Engineer: The target is a bacterial luciferase domain-containing protein, possibly just one domain of it: MNVTSPATSVLDEVRMWPGVSTQPTPRGSTAIVFEGHELGHVHADRGTLDLPLSDDRRAKVLAAARAKAWFENWVTQRLSNDGDAEDGIALLRESYDELRAGRDR

The starting design is a 64-residue minibinder: SIERVERLARLADRVRREVIRVARTGGDPEYLSRLIDFLKYVVWLYKAARRRVLRAAGLSTDGV

What does the site look like?

Analyst: It is mostly strands, with adjoining loops. The target offers aromatic side chains such as Trp70, Phe71 and Trp74, small residues such as Ala31, Val33 and Gly36, and charges including Arg27, Glu38, Arg46, Asp50 and Glu72. All structures and effects on binding here are computed, not measured. The starting binder has no reliable predicted placement on the target.

Engineer: The first step changes binder tyrosine 31 to arginine and lysine 40 to phenylalanine, both in helix 2. What happens?

Analyst: Predicted binding is greatly improved, and this becomes the template, the best design so far, on which further swaps are made. The binder now takes a definite position, with Phe40 against target Arg27 and Arg31 grazing target Trp70. A ring may suit that arginine better than a like-charged lysine does, but neither swap can be credited alone.

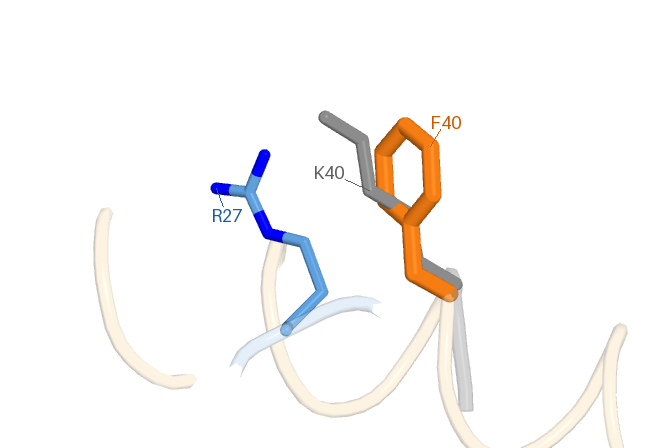
Lysine 40 to phenylalanine beside target Arg27, with the old side chain gray, the new one orange and the target blue. Dashes in these pictures mark polar contacts in a single prediction; some don't hold up in repeat predictions, and the text doesn't count them.

Engineer: What about glutamate 30 to aspartate, in helix 2?

Analyst: Predicted binding is unchanged, so the template stays. Neither side chain keeps a contact with the target, and the swap preserves the negative charge.

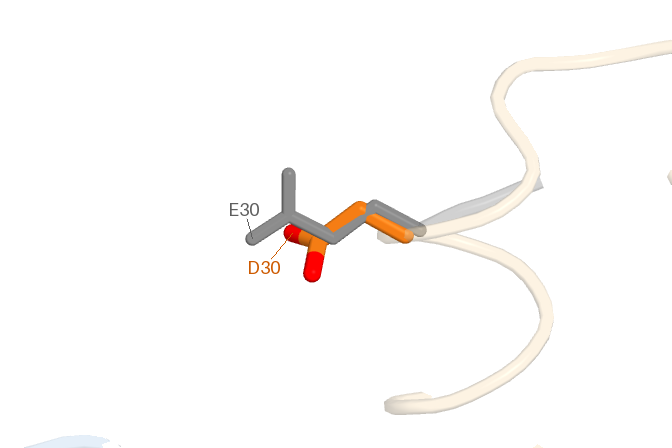
Glutamate 30 to aspartate, with no target residue near enough to draw.

Engineer: And alanine 48 to phenylalanine, further along that helix?

Analyst: Predicted affinity rises, and Phe48 joins the template. Alanine makes no lasting contact, whereas the ring rests on target Val33 and Gly36. Glycine has no side chain to cover its backbone, so a large, flat residue can plausibly lie there and bury surface that alanine cannot reach.

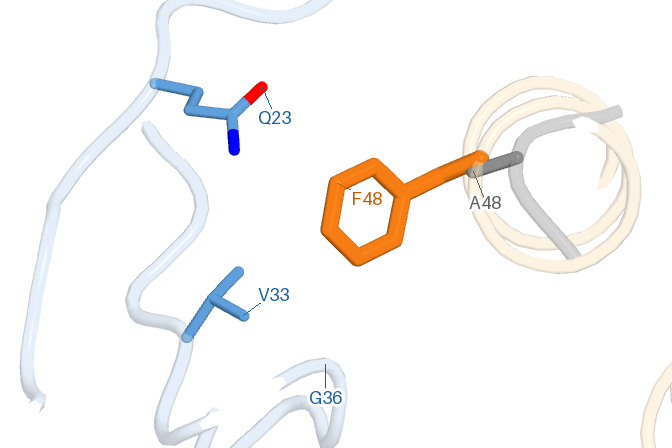
Alanine 48 to phenylalanine, with target Gln23, Val33 and Gly36.

Engineer: In helix 1, what comes of arginine 4 to glutamine together with arginine 14 to lysine?

Analyst: That is a poorer predicted binder, and neither swap is kept. Position 4 trades a light touch on target Gly36 and Glu38 for one on target His37. Lys14 retains arginine's packing against target Phe71 and Glu72 and its salt bridge to Glu72, which binder Leu11 now also meets. These contacts don't explain the loss.

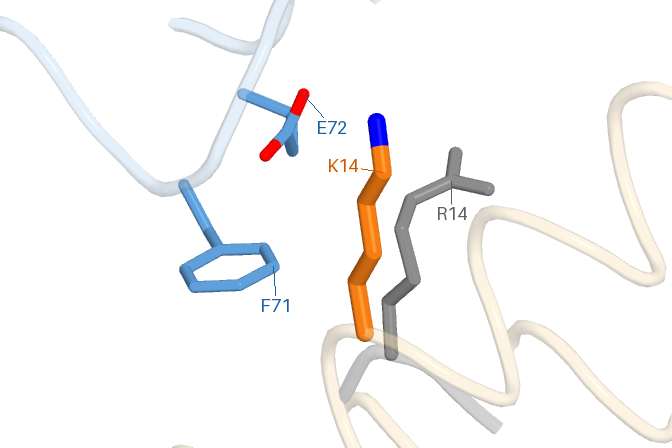
Arginine 14 to lysine, with target Phe71 and Glu72.

Engineer: What does arginine 4 to glutamine do by itself?

Analyst: It leaves predicted binding about the same, and the template stands. The glancing contacts with target Gly36 and Glu38 disappear at no evident cost. That points to Lys14, alone or in combination, as the previous step's problem. Perhaps arginine's broad, flat charged group fits target Phe71 and Glu72 better than lysine's compact tip.

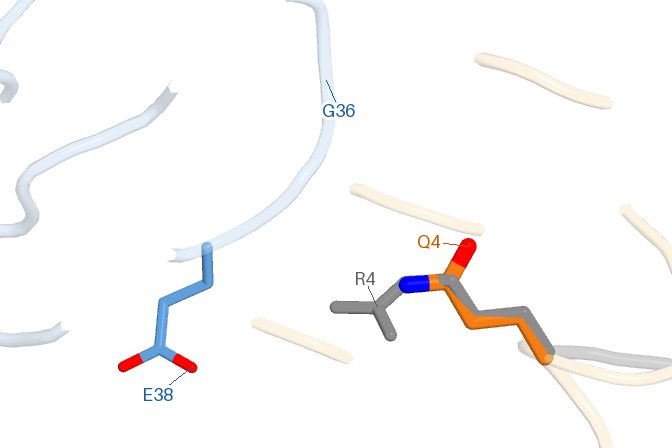
Arginine 4 to glutamine, with target Gly36 and Glu38.

Engineer: How about phenylalanine 38 to tyrosine, in helix 2?

Analyst: This swap is predicted to destabilize the complex severely, so it is dropped. Binder Phe38 nestles among target His41, Trp70, Phe71 and Trp74, while the tyrosine variant cannot be placed with confidence. The only addition is a hydroxyl, which suggests that this aromatic pocket lacks either room or a hydrogen-bond partner for it.

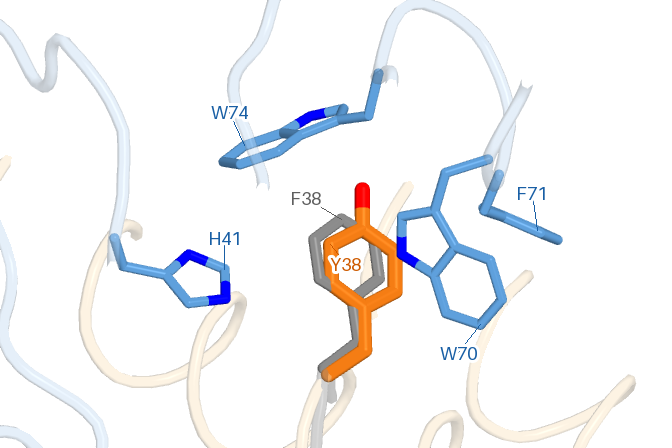
Phenylalanine 38 to tyrosine, with target His41, Trp70, Phe71 and Trp74.

Engineer: And arginine 50 to leucine, also in helix 2?

Analyst: Predicted binding is improved, and Leu50 enters the template. Neither residue consistently touches the target, so contacts offer no explanation. An indirect effect through the binder's own packing or charge is possible.

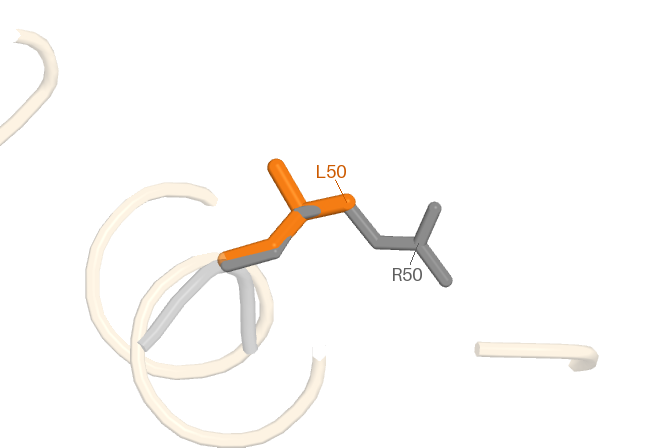
Arginine 50 to leucine, with no target residue within drawing range.

Engineer: The next step pairs leucine 35 to tyrosine with tyrosine 41 to asparagine, in helix 2. How does it fare?

Analyst: Predicted affinity falls, and both are discarded. Position 35 leans on target Trp70 either way. Binder Tyr41 covers target Thr25, Ala31, His41 and Trp74, whereas asparagine packs only against His41 and hydrogen-bonds to target Thr25, Ser29, His41 and His43. Binder Trp44 also picks up target Val33. The new hydrogen bonds may not repay the lost packing, since polar groups must give up water to form them, though Tyr35 could also be responsible.

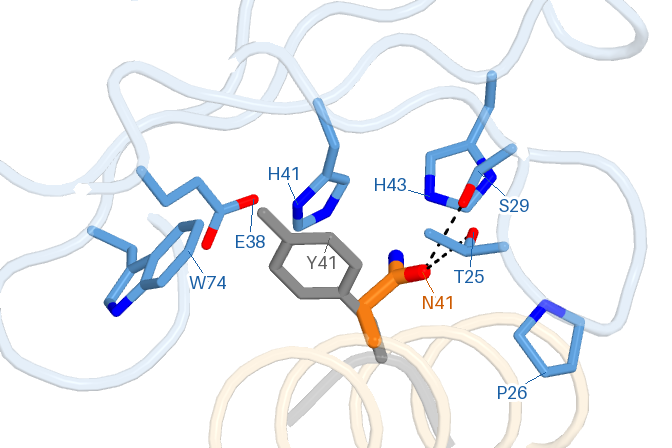
Tyrosine 41 to asparagine, with target residues including Thr25, Ser29, His41, His43 and Trp74.

Engineer: What about leucine 8 to tyrosine in helix 1, with aspartate 62 to glutamate in a loop?

Analyst: Predicted affinity holds level, and the template is retained. Tyr8 just brushes target Glu38, where leucine has no regular partner, and position 62 has none in either form. Both seem peripheral.

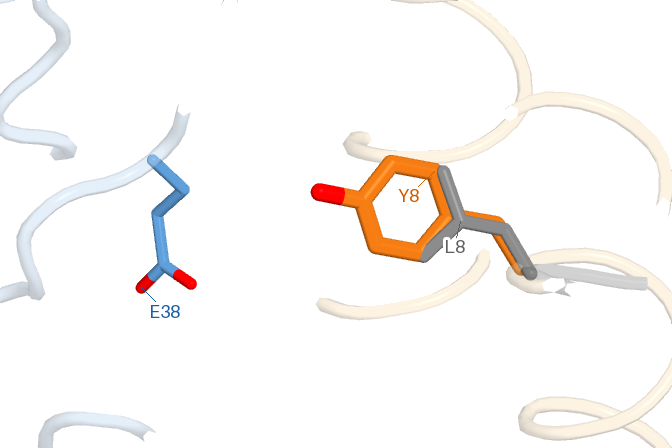
Leucine 8 to tyrosine, with target Glu38.

Engineer: Then arginine 34 to tryptophan with phenylalanine 38 to isoleucine, in helix 2?

Analyst: Predicted binding is sharply reduced, and the pair is rejected. The variant has no dependable placement. In the template, Arg34 forms a salt bridge with target Asp50, hydrogen-bonds to target Thr76 and lies against target Trp70 and Arg46, despite the latter's like charge. Tryptophan cannot supply that salt bridge, and branched isoleucine probably fills Phe38's aromatic pocket poorly. Either swap, or both, could cause the loss.

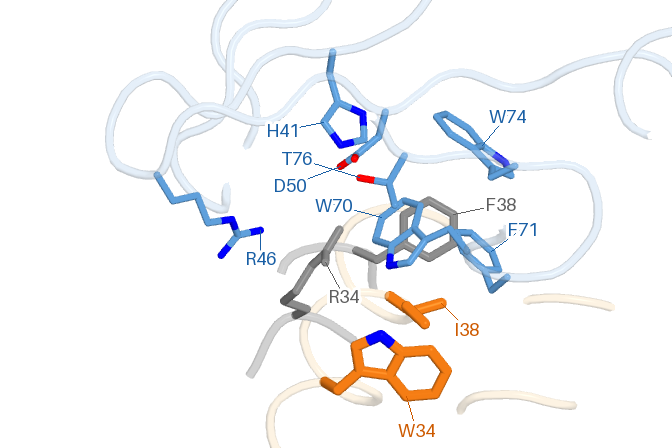
Arginine 34 to tryptophan and phenylalanine 38 to isoleucine, with target His41, Arg46, Asp50, Trp70, Phe71, Trp74 and Thr76.

Engineer: Back in helix 1, what does arginine 14 to alanine do?

Analyst: It makes a far poorer predicted binder, so Arg14 stays. Alanine still touches target Phe71 but loses both the packing and the salt bridge with target Glu72. Binder Leu11 gains contact with that glutamate, apparently without compensating. Taken with the lysine variant, this suggests that the charge matters, and possibly arginine's shape too.

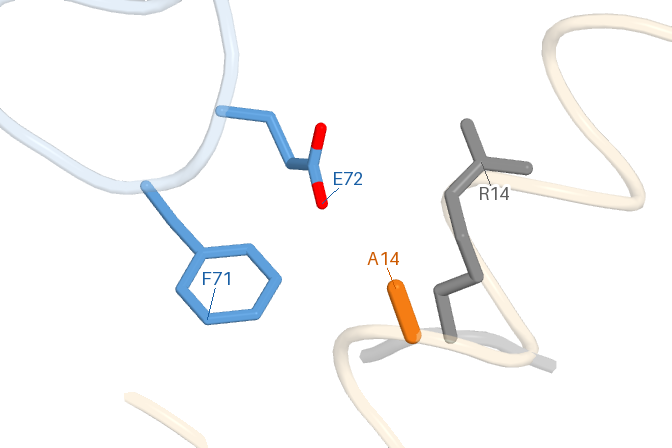
Arginine 14 to alanine, with target Phe71 and Glu72.

Engineer: And arginine 4 to leucine, in the same helix?

Analyst: Predicted binding is essentially unchanged, and the swap is not adopted. In the current template Arg4 hydrogen-bonds to target His37, while leucine holds no contact. Since glutamine is tolerated too, that bond looks dispensable.

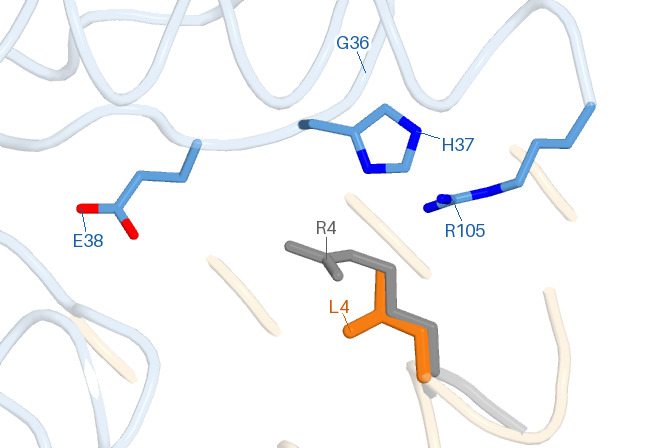
Arginine 4 to leucine, with target Gly36, His37, Glu38 and Arg105.

Engineer: What follows from leucine 45 to arginine, in helix 2?

Analyst: Predicted affinity falls steeply, and the template keeps leucine. Packing against target Glu38 gives way to a salt bridge with it, but binder Phe48 loses target Val33 and Gly36, and binder Arg52 also loses Gly36. The longer, charged side chain may push this part of the helix away, costing more than the salt bridge returns.

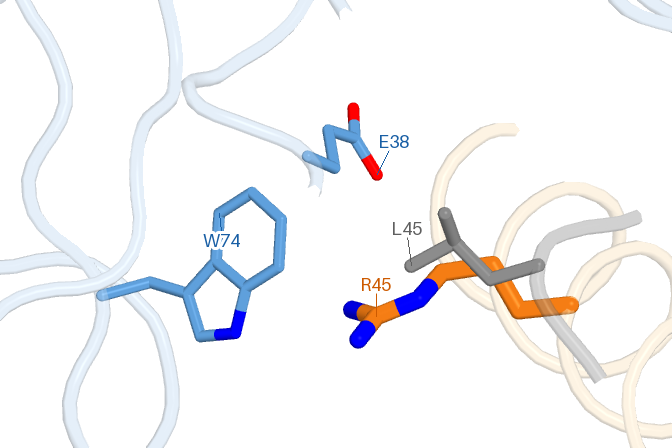
Leucine 45 to arginine, with target Glu38 and Trp74.

Engineer: How does phenylalanine 40 to tyrosine do, in that helix?

Analyst: There is no real change in predicted binding, so Phe40 remains. Both rings lie against target Pro26 and Arg27. The hydroxyl can presumably face water here, unlike at binder position 38.

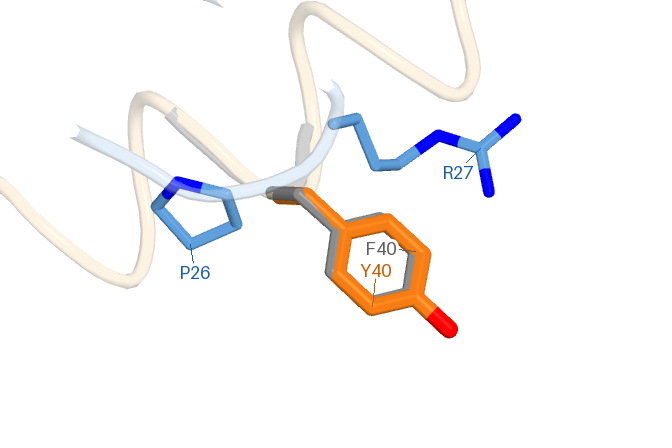
Phenylalanine 40 to tyrosine, with target Pro26 and Arg27.

Engineer: And tryptophan 44 to lysine, one turn along?

Analyst: Lysine is predicted to destabilize the complex greatly and is not carried forward. Trp44 spreads across target Gln23, Thr25, Pro26 and Ala31, and with lysine the binder's position becomes uncertain. A thin, charged chain probably cannot replace a broad ring over this stretch of strands.

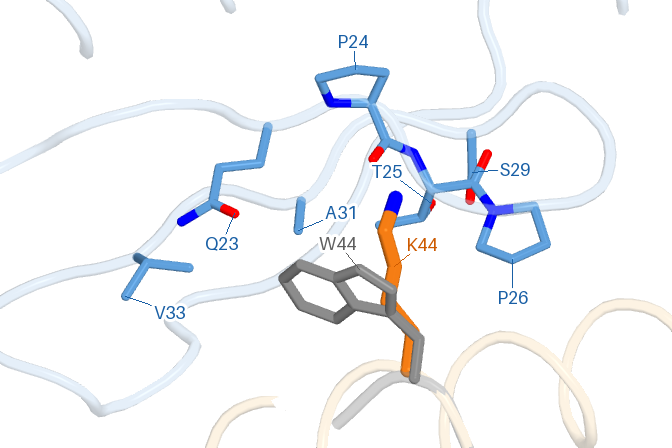
Tryptophan 44 to lysine, overlaid on the earlier design's pose, with target residues including Gln23, Thr25, Pro26 and Ala31.

Engineer: What about aspartate 37 to tyrosine plus tyrosine 41 to phenylalanine, both in helix 2?

Analyst: The result is a much poorer predicted binder, leaving the template as it is. Binder Asp37 forms salt bridges with target Arg27 and Arg46 and sits against target His43, while tyrosine only skims the arginines. Binder Phe41 keeps target Thr25, Ala31 and His41 but exchanges Trp74 for Glu38, and binder Phe48 gains target Gln23. The lost salt bridges are a likely cause, though the swaps are not separated.

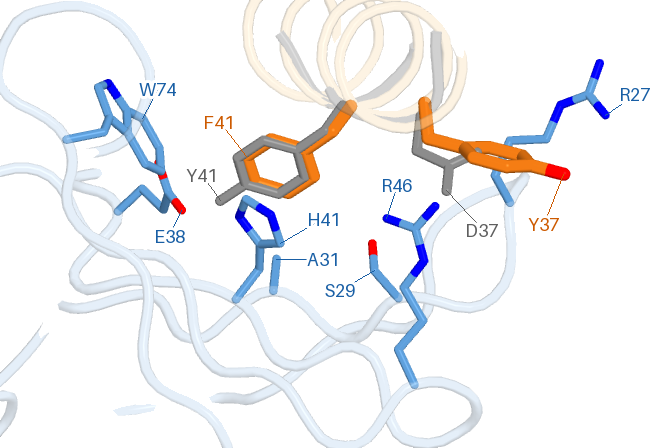
Aspartate 37 to tyrosine and tyrosine 41 to phenylalanine, with target residues including Arg27, Glu38, His41, Arg46 and Trp74.

Engineer: And aspartate 37 to glutamine, alone?

Analyst: Predicted binding is reduced, so aspartate stays. Glutamine hydrogen-bonds to target Arg46 but gives up the salt bridges and the packing on target His43. Both neutral replacements are consistent with a need for negative charge between the target's arginines.

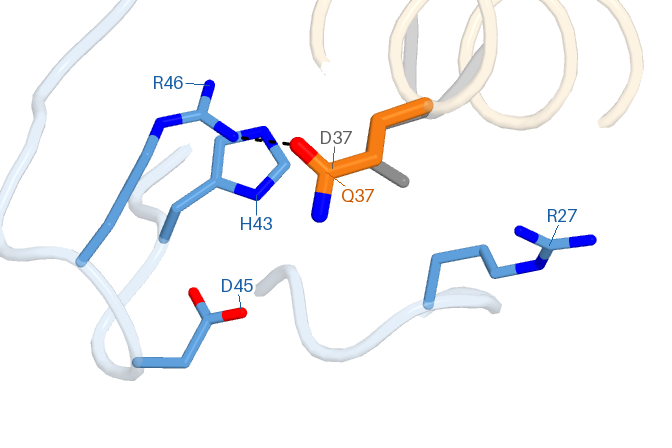
Aspartate 37 to glutamine, with target Arg27, His43, Asp45 and Arg46.

Engineer: Which design comes out best overall?

Analyst: The template carrying Arg31, Phe40, Phe48 and Leu50, a far better predicted binder than the start, with a confidently modelled interface. Its sequence is: SIERVERLARLADRVRREVIRVARTGGDPERLSRLIDFLFYVVWLYKFALRRVLRAAGLSTDGV

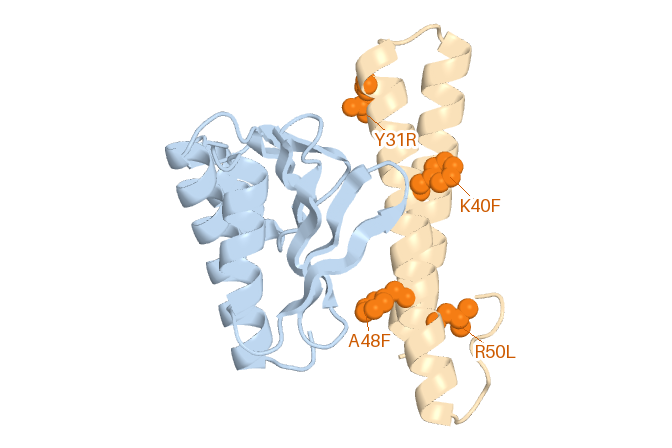
The final complex, with the target pale blue, the binder pale orange and side chains that differ from the start as orange spheres.

Engineer: So what does this target want from a binder?

Analyst: The predictions favor a largely aromatic face on helix 2. That means phenylalanine at 38 for the target's aromatic pocket, tryptophan at 44 over the strands, phenylalanine or tyrosine at 40, and phenylalanine at 48 against target Val33 and Gly36, with leucine nearby at 45. Tyrosine at 41 also appears useful, although it is only changed in paired swaps.

Around that face, they favor matched charges: binder Asp37 between target Arg27 and Arg46, binder Arg14 at target Glu72 and, less certainly, binder Arg34 at target Asp50. Leucine at 50 helps for reasons the contacts don't reveal, while binder positions 4, 8, 30 and 62 tolerate the swaps tried.

They argue against a hydroxyl at binder position 38, positive side chains at 44 or 45, and removing the charge at 14 or 37. A new salt bridge or hydrogen bond is not expected to help here if it comes at the cost of established packing.